The target was a bacterial HPr domain-containing protein, whose sequence here may cover just one domain.

Target sequence: MQQVFVKFDDVDQVRNFVNVVNTVEANFELGSGRRIVDPKSILGVFALDLARPQRLVCDSDDSSMLEKISPFLVREKVG

Starting antibody Fv: VH: EVQLVQSGAEVKKPGESLKISCKGSGYTSTVYAMHWVRQAPGQRLEWMGSIIAIINETAYNQKFKDRFVFSLDTSVSTAYLQISSLKAEDTAVYYCARFDPDDTDYWGQGTTVTVSS VL: DIQMTQSPSSVSASVGDRVTITCSASQGIKRYLNWYQQKPGKAPKLLIYHASTLESGVPSRFSGSGSGTDFTLTISSLQPEDFATYYCQYDNNIILTFGGGTKLEIK

In silico complex, binder last:
């Protein structure tokens, strides 16, 4: 179980992110609070507030996922 | 205050078409999904599909792919449901519902459509 | 695809009673289950999202539980204003699927 934060600057980055996530054999959740989506679906991702960093949770411990999504990664400060 | 106001009741004959409007007000975000849900008399709520506002793209329940068209005119904050070739089984109350990412769901008051000879 | 089965289809109860409504999904949906209340002639109102999280402004007598395939809505002490039909709804933010509804009549 891995948790990271991602952010998108434009629609093209969202499309690229969804394409990358679809290459990963794992289950994902993107978002928090009321709206949580499967980021393998582009329509679901666009239903989130993409002006803010979004929490990405992955049920795999495989580090190759982090490498694939590295262009989108953001690190939020603790506390 | 956030409101969704739908167009008034319609009485139609089989084979005709109609267009329901759903006008929104009182919100500042353009990030939302607009859903369409119908409810035939005495029946359950039935999801028809949605349109994602920021990219103006739709997802349809397979049952509603043929005769039902969703559209959005962001310049007047209005969503539309167009139904062609009306059938008696289309008799229902039609709701629009706006789902914002960090806010509650907002529902229109419903539009009653009656299709009969 | 995923089907939602609600039980019972109707229930009669007295003010002050504890009422429990169940909802079953045809396959696992994790916690992505909402509960709605609908009064005659009105649009549905969200009560609970993600199986157990109470929507703002909803009285604490409403509670939800469950995950996976089996979910419950509980009203701990029924009030006259709780007369309504209750729907469970699977919501994966792309597809919504409603249960058949449970009509709650207060005697």
């Amino acid at each position: 179980m891995q948790q990271v934060f991602v952010k998108f600057d434009d629609v093209d980055q969202v499309r690229n992110f969804v394409n990358v996530v679809n290459t990963v054999e794992a289950n994902f959740e993107l978002g928090s609070g009321r709206r949580i989506v499967d980021p393998k679906s582009i329509l679901g991702v666009f239903a989130l507030d993409l002006a803010r960093p979004q929490r990405l949770v992955c049920d795999s411990d495989d580090s190759s996922m982090l490498e694939k999504i590295s262009p989108f990664l953001v690190r939020e400060k603790v506390g | 205050e956030v409101q969704l106001v739908q167009s008034g009741a319609e009485v139609k004959k089989p084979g005709e078409s109609l267009k329901i409007s759903c006008k929104g007000s009182g919100y500042t975000s353009t990030v939302y999904a607009m859903h369409w849900v119908r409810q035939a008399p005495g029946q359950r709520l039935e999801w028809m599909g949605s349109i994602i506002a920021i990219i103006n793209e739709t997802a349809y329940n397979q049952k509603f792919k043929d005769r039902f068209v969703f559209s959005l005119d962001t310049s007047v904050s209005t969503a539309y449901l167009q139904i062609s070739s009306l059938k008696a089984e289309d008799t229902a109350v039609y709701y629009c519902a706006r789902f914002d990412p960090d806010d509650t769901d907002y529902w229109g008051q419903g539009t009653t459509v009656t299709v009969s000879s | 695809d995923i089907q939602m089965t609600q039980s019972p289809s109707s229930v009669s109860a007295s003010v002050g009673d504890r009422v429990t409504i169940t909802c079953s999904a045809s396959q696992g949906i994790k916690r992505y289950l909402n509960w709605y209340q609908q009064k005659p002639g009105k649009a549905p109102k969200l009560l609970i999202y993600h199986a157990s999280t109470l929507e703002s402004g909803v009285p604490s007598r409403f509670s939800g539980s469950g995950s996976g395939t089996d979910f419950t809505l509980t009203i701990s002490s029924l009030q006259p204003e709780d007369f309504a039909t209750y729907y469970c709804q699977y919501d994966n933010n792309i597809i919504l699927t409603f249960g058949g509804g449970t009509k709650l009549e207060i005697k």

The site ran from Glu29 on a strand, through a loop carrying Arg34, Arg35, Ile36 and Asp38, to helical Leu43 and Phe46 and the loop beyond. Numbering is sequential along each chain; antibody residues carry VH or VL, and all others belong to the target. All structures and binding outcomes were computed, and none was measured. Each variant was compared with the reference, the best design up to that point.

The first variant was VH I52N + VL Y49R. In CDR-H2, VH Ile52 had rested on Leu43 and Phe46, while VL Tyr49, a framework residue, had lain against Arg34. Predicted affinity was far lower, and no reliable pose emerged. A polar group facing hydrophobic residues and a positive charge facing arginine were both plausible causes.

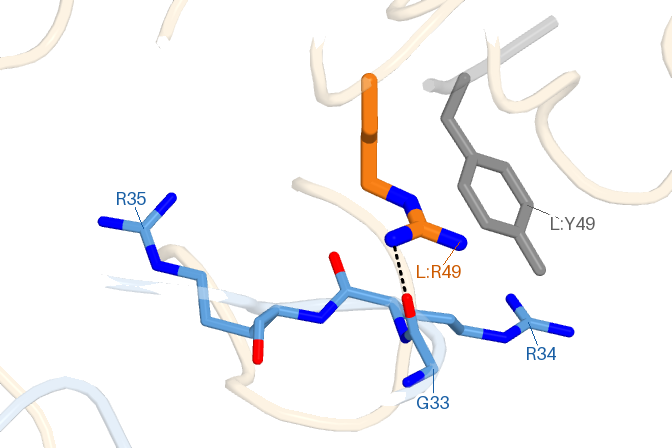
VL Y49R is shown near Gly33, Arg34 and Arg35, with the old side chain gray, the new one orange and the target blue. Throughout, dashed lines are the polar contacts of just the one model drawn; some don't hold up in repeat predictions, and the text doesn't count them.

VH I52R changed only the isoleucine that touched Leu43 and Phe46. The modelled interface deteriorated sharply, leaving no credible placement for the antibody. Burying a charge is costly, so this patch probably needed a nonpolar partner.

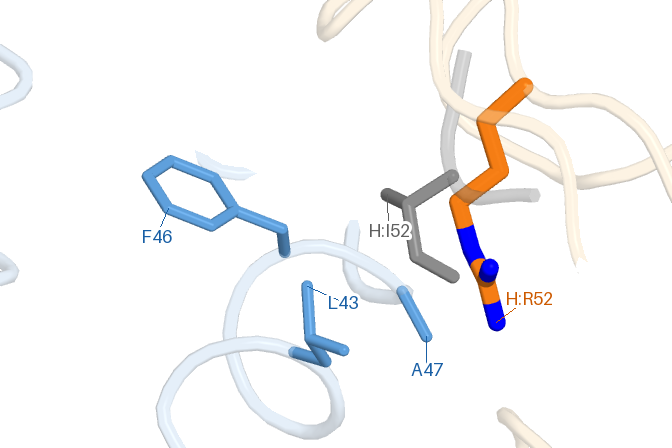
VH I52R is shown with Leu43, Phe46 and Ala47.

VH P101F replaced a CDR-H3 proline that sat against Leu48 and Asp49. Predicted affinity was essentially unchanged. The phenylalanine found no lasting partner, and VH Asp102 lost its salt bridge to the target's Arg52, but new polar contacts with Arg34 and Arg35 may have compensated.

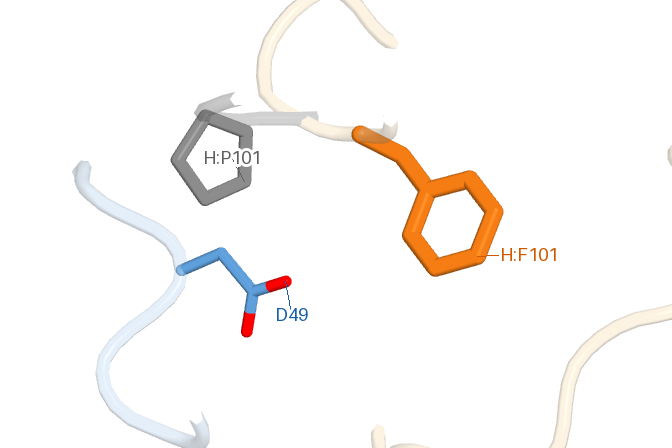
VH P101F is shown near Asp49, with the old binder superimposed on the new pose.

Next came VH D103E + VL D91Y. VH Asp103 had hydrogen-bonded to Arg34 through its backbone, and VL Asp91, in CDR-L3, had formed a salt bridge with Arg35. This variant was predicted to bind more tightly, and both swaps entered the reference. The pose shifted: VH Glu103 kept the backbone bond and reached Arg52, while VL Tyr91 lay against Arg35 and Ile36. Longer reach and a broad aromatic surface may each have helped, although their shares could not be separated. VL Arg31 lost its salt bridge to Glu29 in the move.

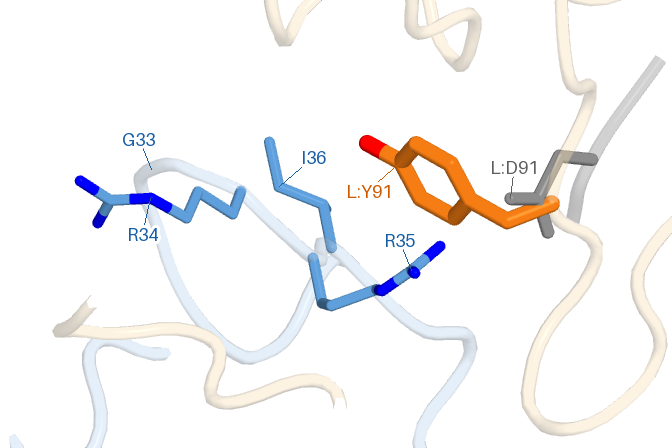
VL D91Y is shown with Gly33, Arg34, Arg35 and Ile36.

In VH V31F + VH F99Q, the CDR-H1 valine had touched Leu50 and the CDR-H3 phenylalanine had leaned on Arg35. The modelled interface was about as good as before. VH Phe31 extended to Ala51 as well as Leu50, and VH Gln99 stayed against Arg35 while adding a hydrogen bond. These extra contacts brought no net gain, and the reference stood.

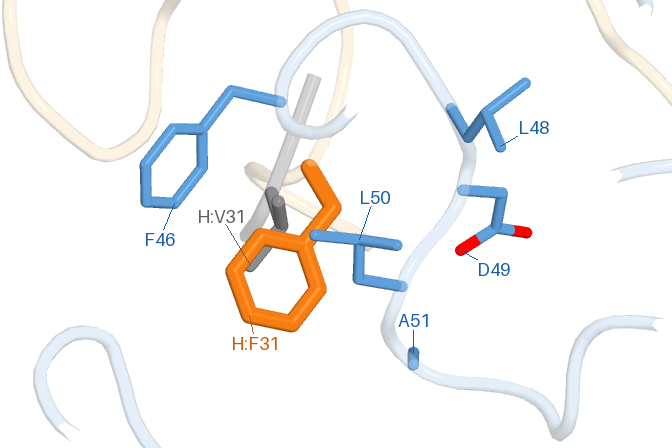
VH V31F is shown with Phe46, Leu48, Asp49, Leu50 and Ala51.

VH I54R + VL Y91D altered an isoleucine touching Val11 and Phe46, along with the tyrosine on Arg35 and Ile36. The pair was far inferior by the score and gave no dependable pose. Arginine likely suited the hydrophobic patch poorly, but the simultaneous loss of the aromatic ring left the blame uncertain.

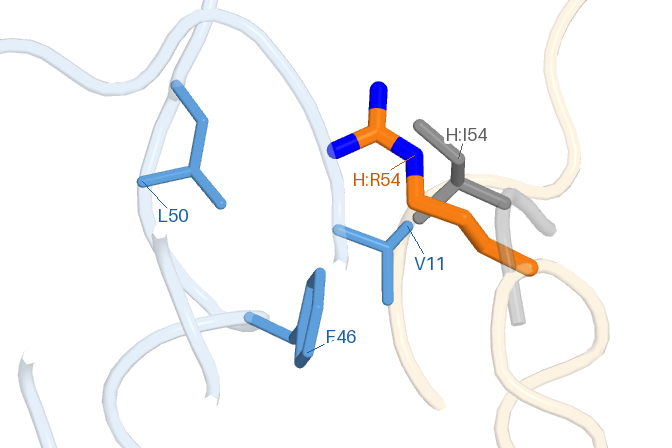
VH I54R is shown with Val11, Phe46 and Leu50.

VL R31Y replaced the CDR-L1 arginine, which by then had no persistent contact with the target. Predicted affinity was higher, and this variant became the reference. The tyrosine both hydrogen-bonded to Glu29 and rested against it, while VL Tyr36, VL His50 and VL Tyr91 gained hydrogen bonds along the Gly33 to Ile36 stretch. A rigid ring with a polar tip apparently suited this pose better than a flexible positive charge.

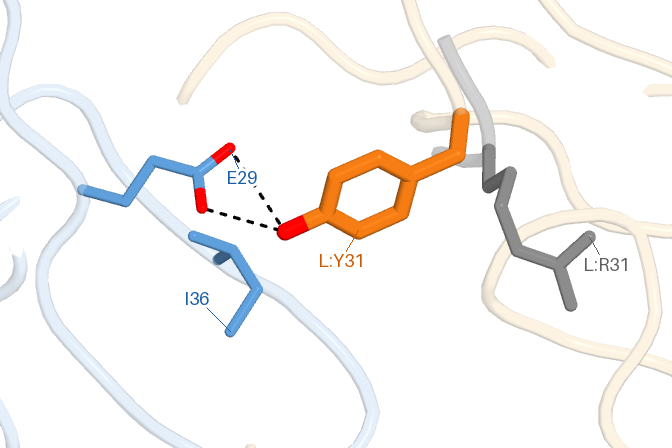
VL R31Y is shown with Glu29 and Ile36.

VL N93Y exchanged a CDR-L3 asparagine that touched Val37 and Gly44 and hydrogen-bonded to Ser41 and the Asp38 backbone. The variant was predicted to bind much more weakly. The tyrosine merely lay against Asp38, and contacts with Glu29, Arg35 and Leu50 were lost elsewhere. The ring probably could not reproduce the close polar fit of the small amide.

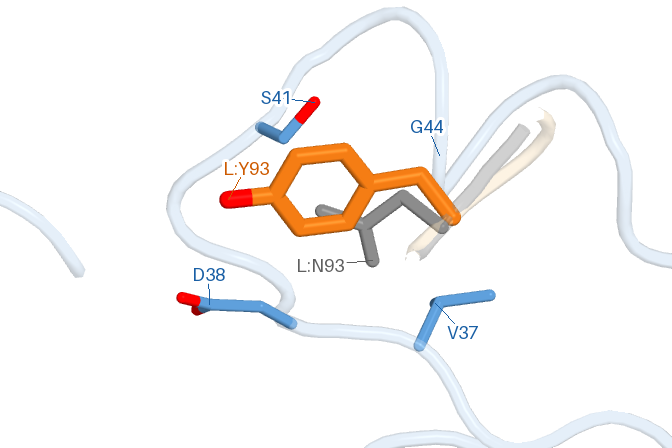
VL N93Y is shown with Val37, Asp38, Ser41 and Gly44.

VL Y31G + VL Y49L replaced the tyrosines that engaged Glu29 and Arg34, respectively. Predicted affinity fell steeply, and the complex could not be modelled with confidence. Glycine offers no side chain, and leucine lacks a flat face for arginine to lie on, so either swap could have contributed.

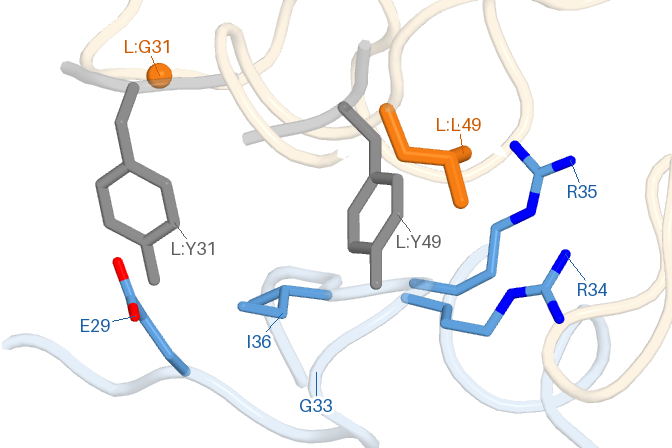
VL Y31G + VL Y49L is shown with Glu29, Gly33, Arg34, Arg35 and Ile36.

VH V31N changed the valine then touching Asp49 and Leu50. The variant was level with the reference by the score and was not kept. Asparagine retained only the Leu50 contact. Together with the earlier phenylalanine, this suggested a tolerant position.

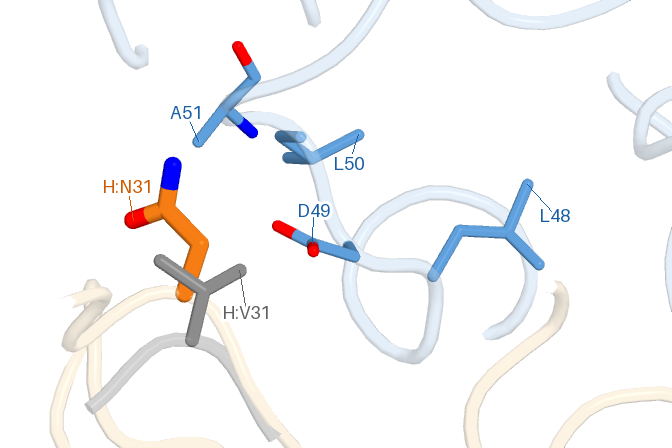
VH V31N is shown with Leu48, Asp49, Leu50 and Ala51.

With VL Y49A, the tyrosine against Arg34 was swapped on its own. The modelled interface deteriorated greatly. Alanine still touched Arg34, but VL Tyr31 no longer rested on Glu29 and VL Gln89 lost its bond to Arg35. The ring likely supported the surrounding contacts, consistent with the poor showing of the variants carrying arginine or leucine here.

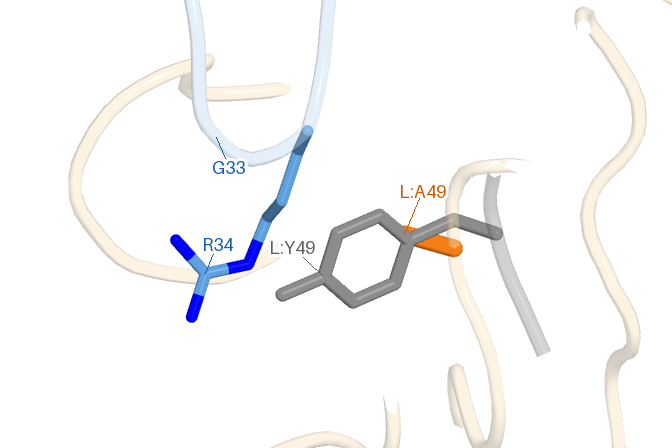
VL Y49A is shown with Gly33 and Arg34.

VH D105Y + VL Q89A replaced two partners of Arg35: a CDR-H3 aspartate that formed a salt bridge and a CDR-L3 glutamine that made a hydrogen bond. Predicted affinity was much lower. The tyrosine lay against Arg34, the alanine made no regular contact, and VH Phe99 also left Arg35. Depriving that arginine of polar partners was the likely cost, though neither swap was tested alone.

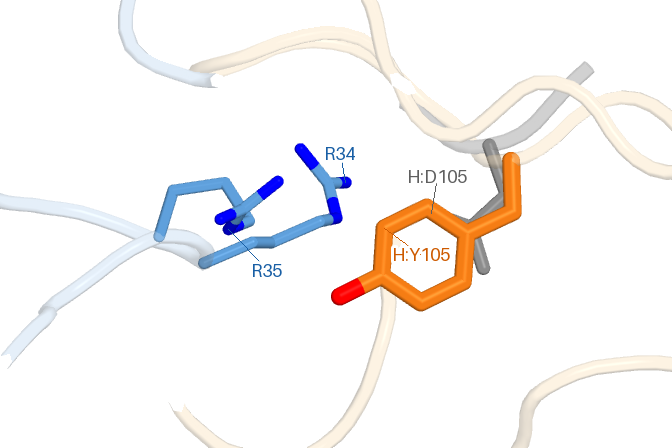
VH D105Y is shown with Arg34 and Arg35.

VH P101K revisited the proline, which now touched Leu48 and shared a backbone hydrogen bond with Arg34. Predicted binding hardly moved, and the proline stayed. Lysine only grazed Asp49, despite their opposite charges. As with phenylalanine, the side chain here seemed to matter little.

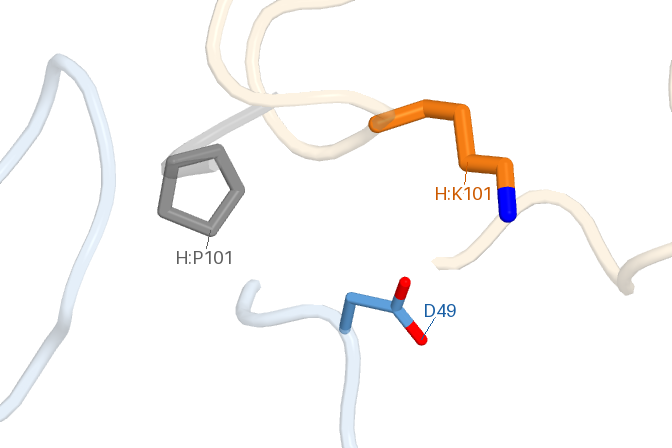
VH P101K is shown near Asp49, with the old binder superimposed on the new pose.

VL Y91N changed the tyrosine that covered Arg35 and Ile36 and hydrogen-bonded to the Ile36 backbone. The variant was predicted to bind far more weakly, with no convincing pose. Although the starting design had managed with aspartate, the shifted interface appeared to depend on the ring's size and reach.

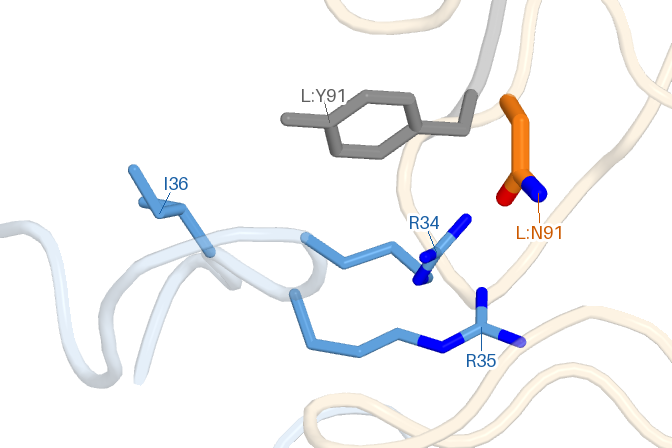
VL Y91N is shown with Arg34, Arg35 and Ile36.

VL I94V shortened a CDR-L3 isoleucine that only brushed Leu43, Gly44 and Ala47. The modelled interface improved, and the valine was carried forward. It settled against Leu43, and VL His50 gained contact with Arg34, although VH Ile52 left Leu43 and VH Val31 left Asp49 and Leu50. The smaller side chain may have seated better, but the contacts alone did not clearly explain the gain.

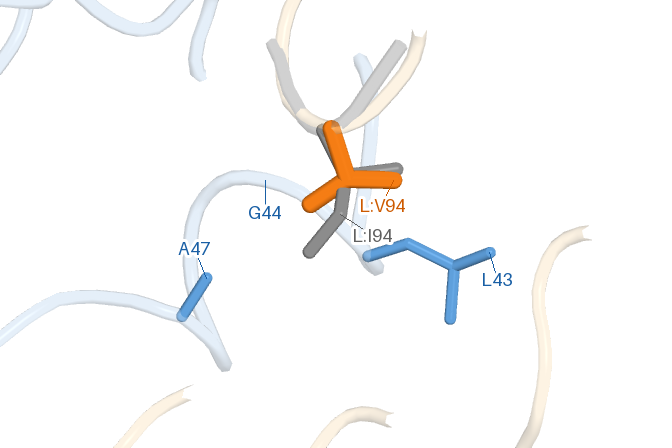
VL I94V is shown with Leu43, Gly44 and Ala47.

VL Y31R put the original arginine in place of the tyrosine bonded to Glu29. It proved far inferior by the score. The arginine again found no stable partner, and VL Tyr91 lost its hold on Ile36. This mirrored the forward swap and suggested that the tyrosine also steadied its neighbours.

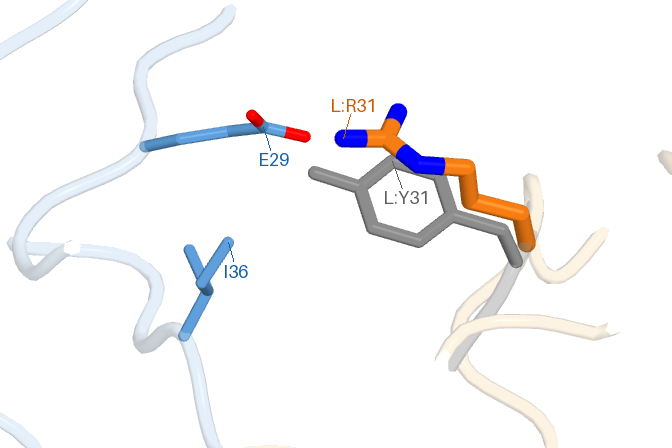
VL Y31R is shown with Glu29 and Ile36.

VL N93E replaced the asparagine nestled among Val37, Asp38, Ser41 and Gly44. Predicted affinity was lower. The glutamate lost the amide's hydrogen bonds and brought a negative charge close to Asp38, while VL Gln89 and VL Tyr91 lost bonds to Arg35 and Ile36. Repulsion probably added to the cost of disturbing the fit.

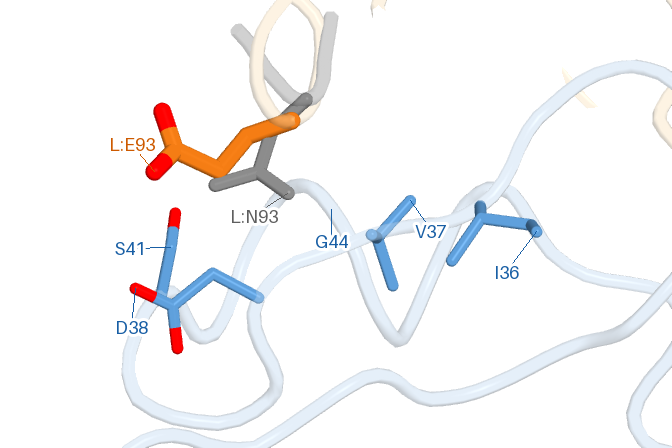
VL N93E is shown with Ile36, Val37, Asp38, Ser41 and Gly44.

The best design overall carried VH D103E + VL R31Y + VL D91Y + VL I94V. Its predicted affinity was far higher than that of the start, and its interface was modelled with confidence.

Final sequence: VH: EVQLVQSGAEVKKPGESLKISCKGSGYTSTVYAMHWVRQAPGQRLEWMGSIIAIINETAYNQKFKDRFVFSLDTSVSTAYLQISSLKAEDTAVYYCARFDPDETDYWGQGTTVTVSS VL: DIQMTQSPSSVSASVGDRVTITCSASQGIKYYLNWYQQKPGKAPKLLIYHASTLESGVPSRFSGSGSGTDFTLTISSLQPEDFATYYCQYYNNVILTFGGGTKLEIK

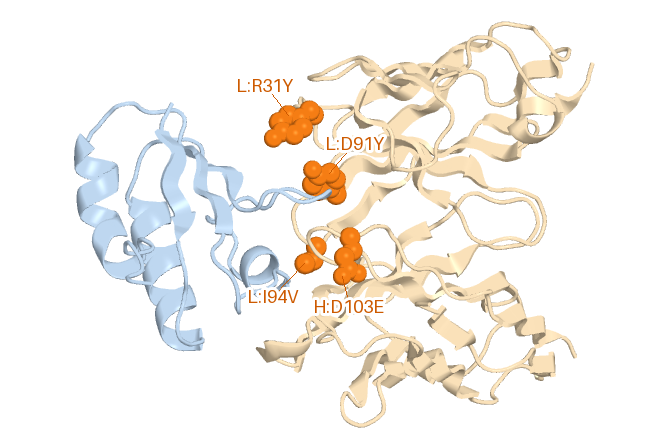
The final complex is shown with the target pale blue, the binder pale orange and the side chains that differ from the start as orange spheres.

For this target, the predictions favored tyrosines along the strand and arginine-bearing loop: VL Tyr31 at Glu29, VL Tyr49 at Arg34, and VL Tyr91 over Arg35 and Ile36. They also favored polar partners for Arg35, such as VL Gln89, and a small neutral amide at VL 93 to meet Ser41 and the Asp38 backbone. The hydrophobic patch was best served by aliphatic side chains, with VH Ile52 and VH Ile54 on Phe46 and VL Val94 on Leu43. VH 31 and VH 101 tolerated change, while VH Glu103 was never assessed alone. The changes to avoid, by these predictions, were putting charge against the Phe46 patch, placing an acid or a bulky ring at VL 93, stripping Arg35 of its partners, and giving up any of those tyrosines, even for a seemingly complementary charge.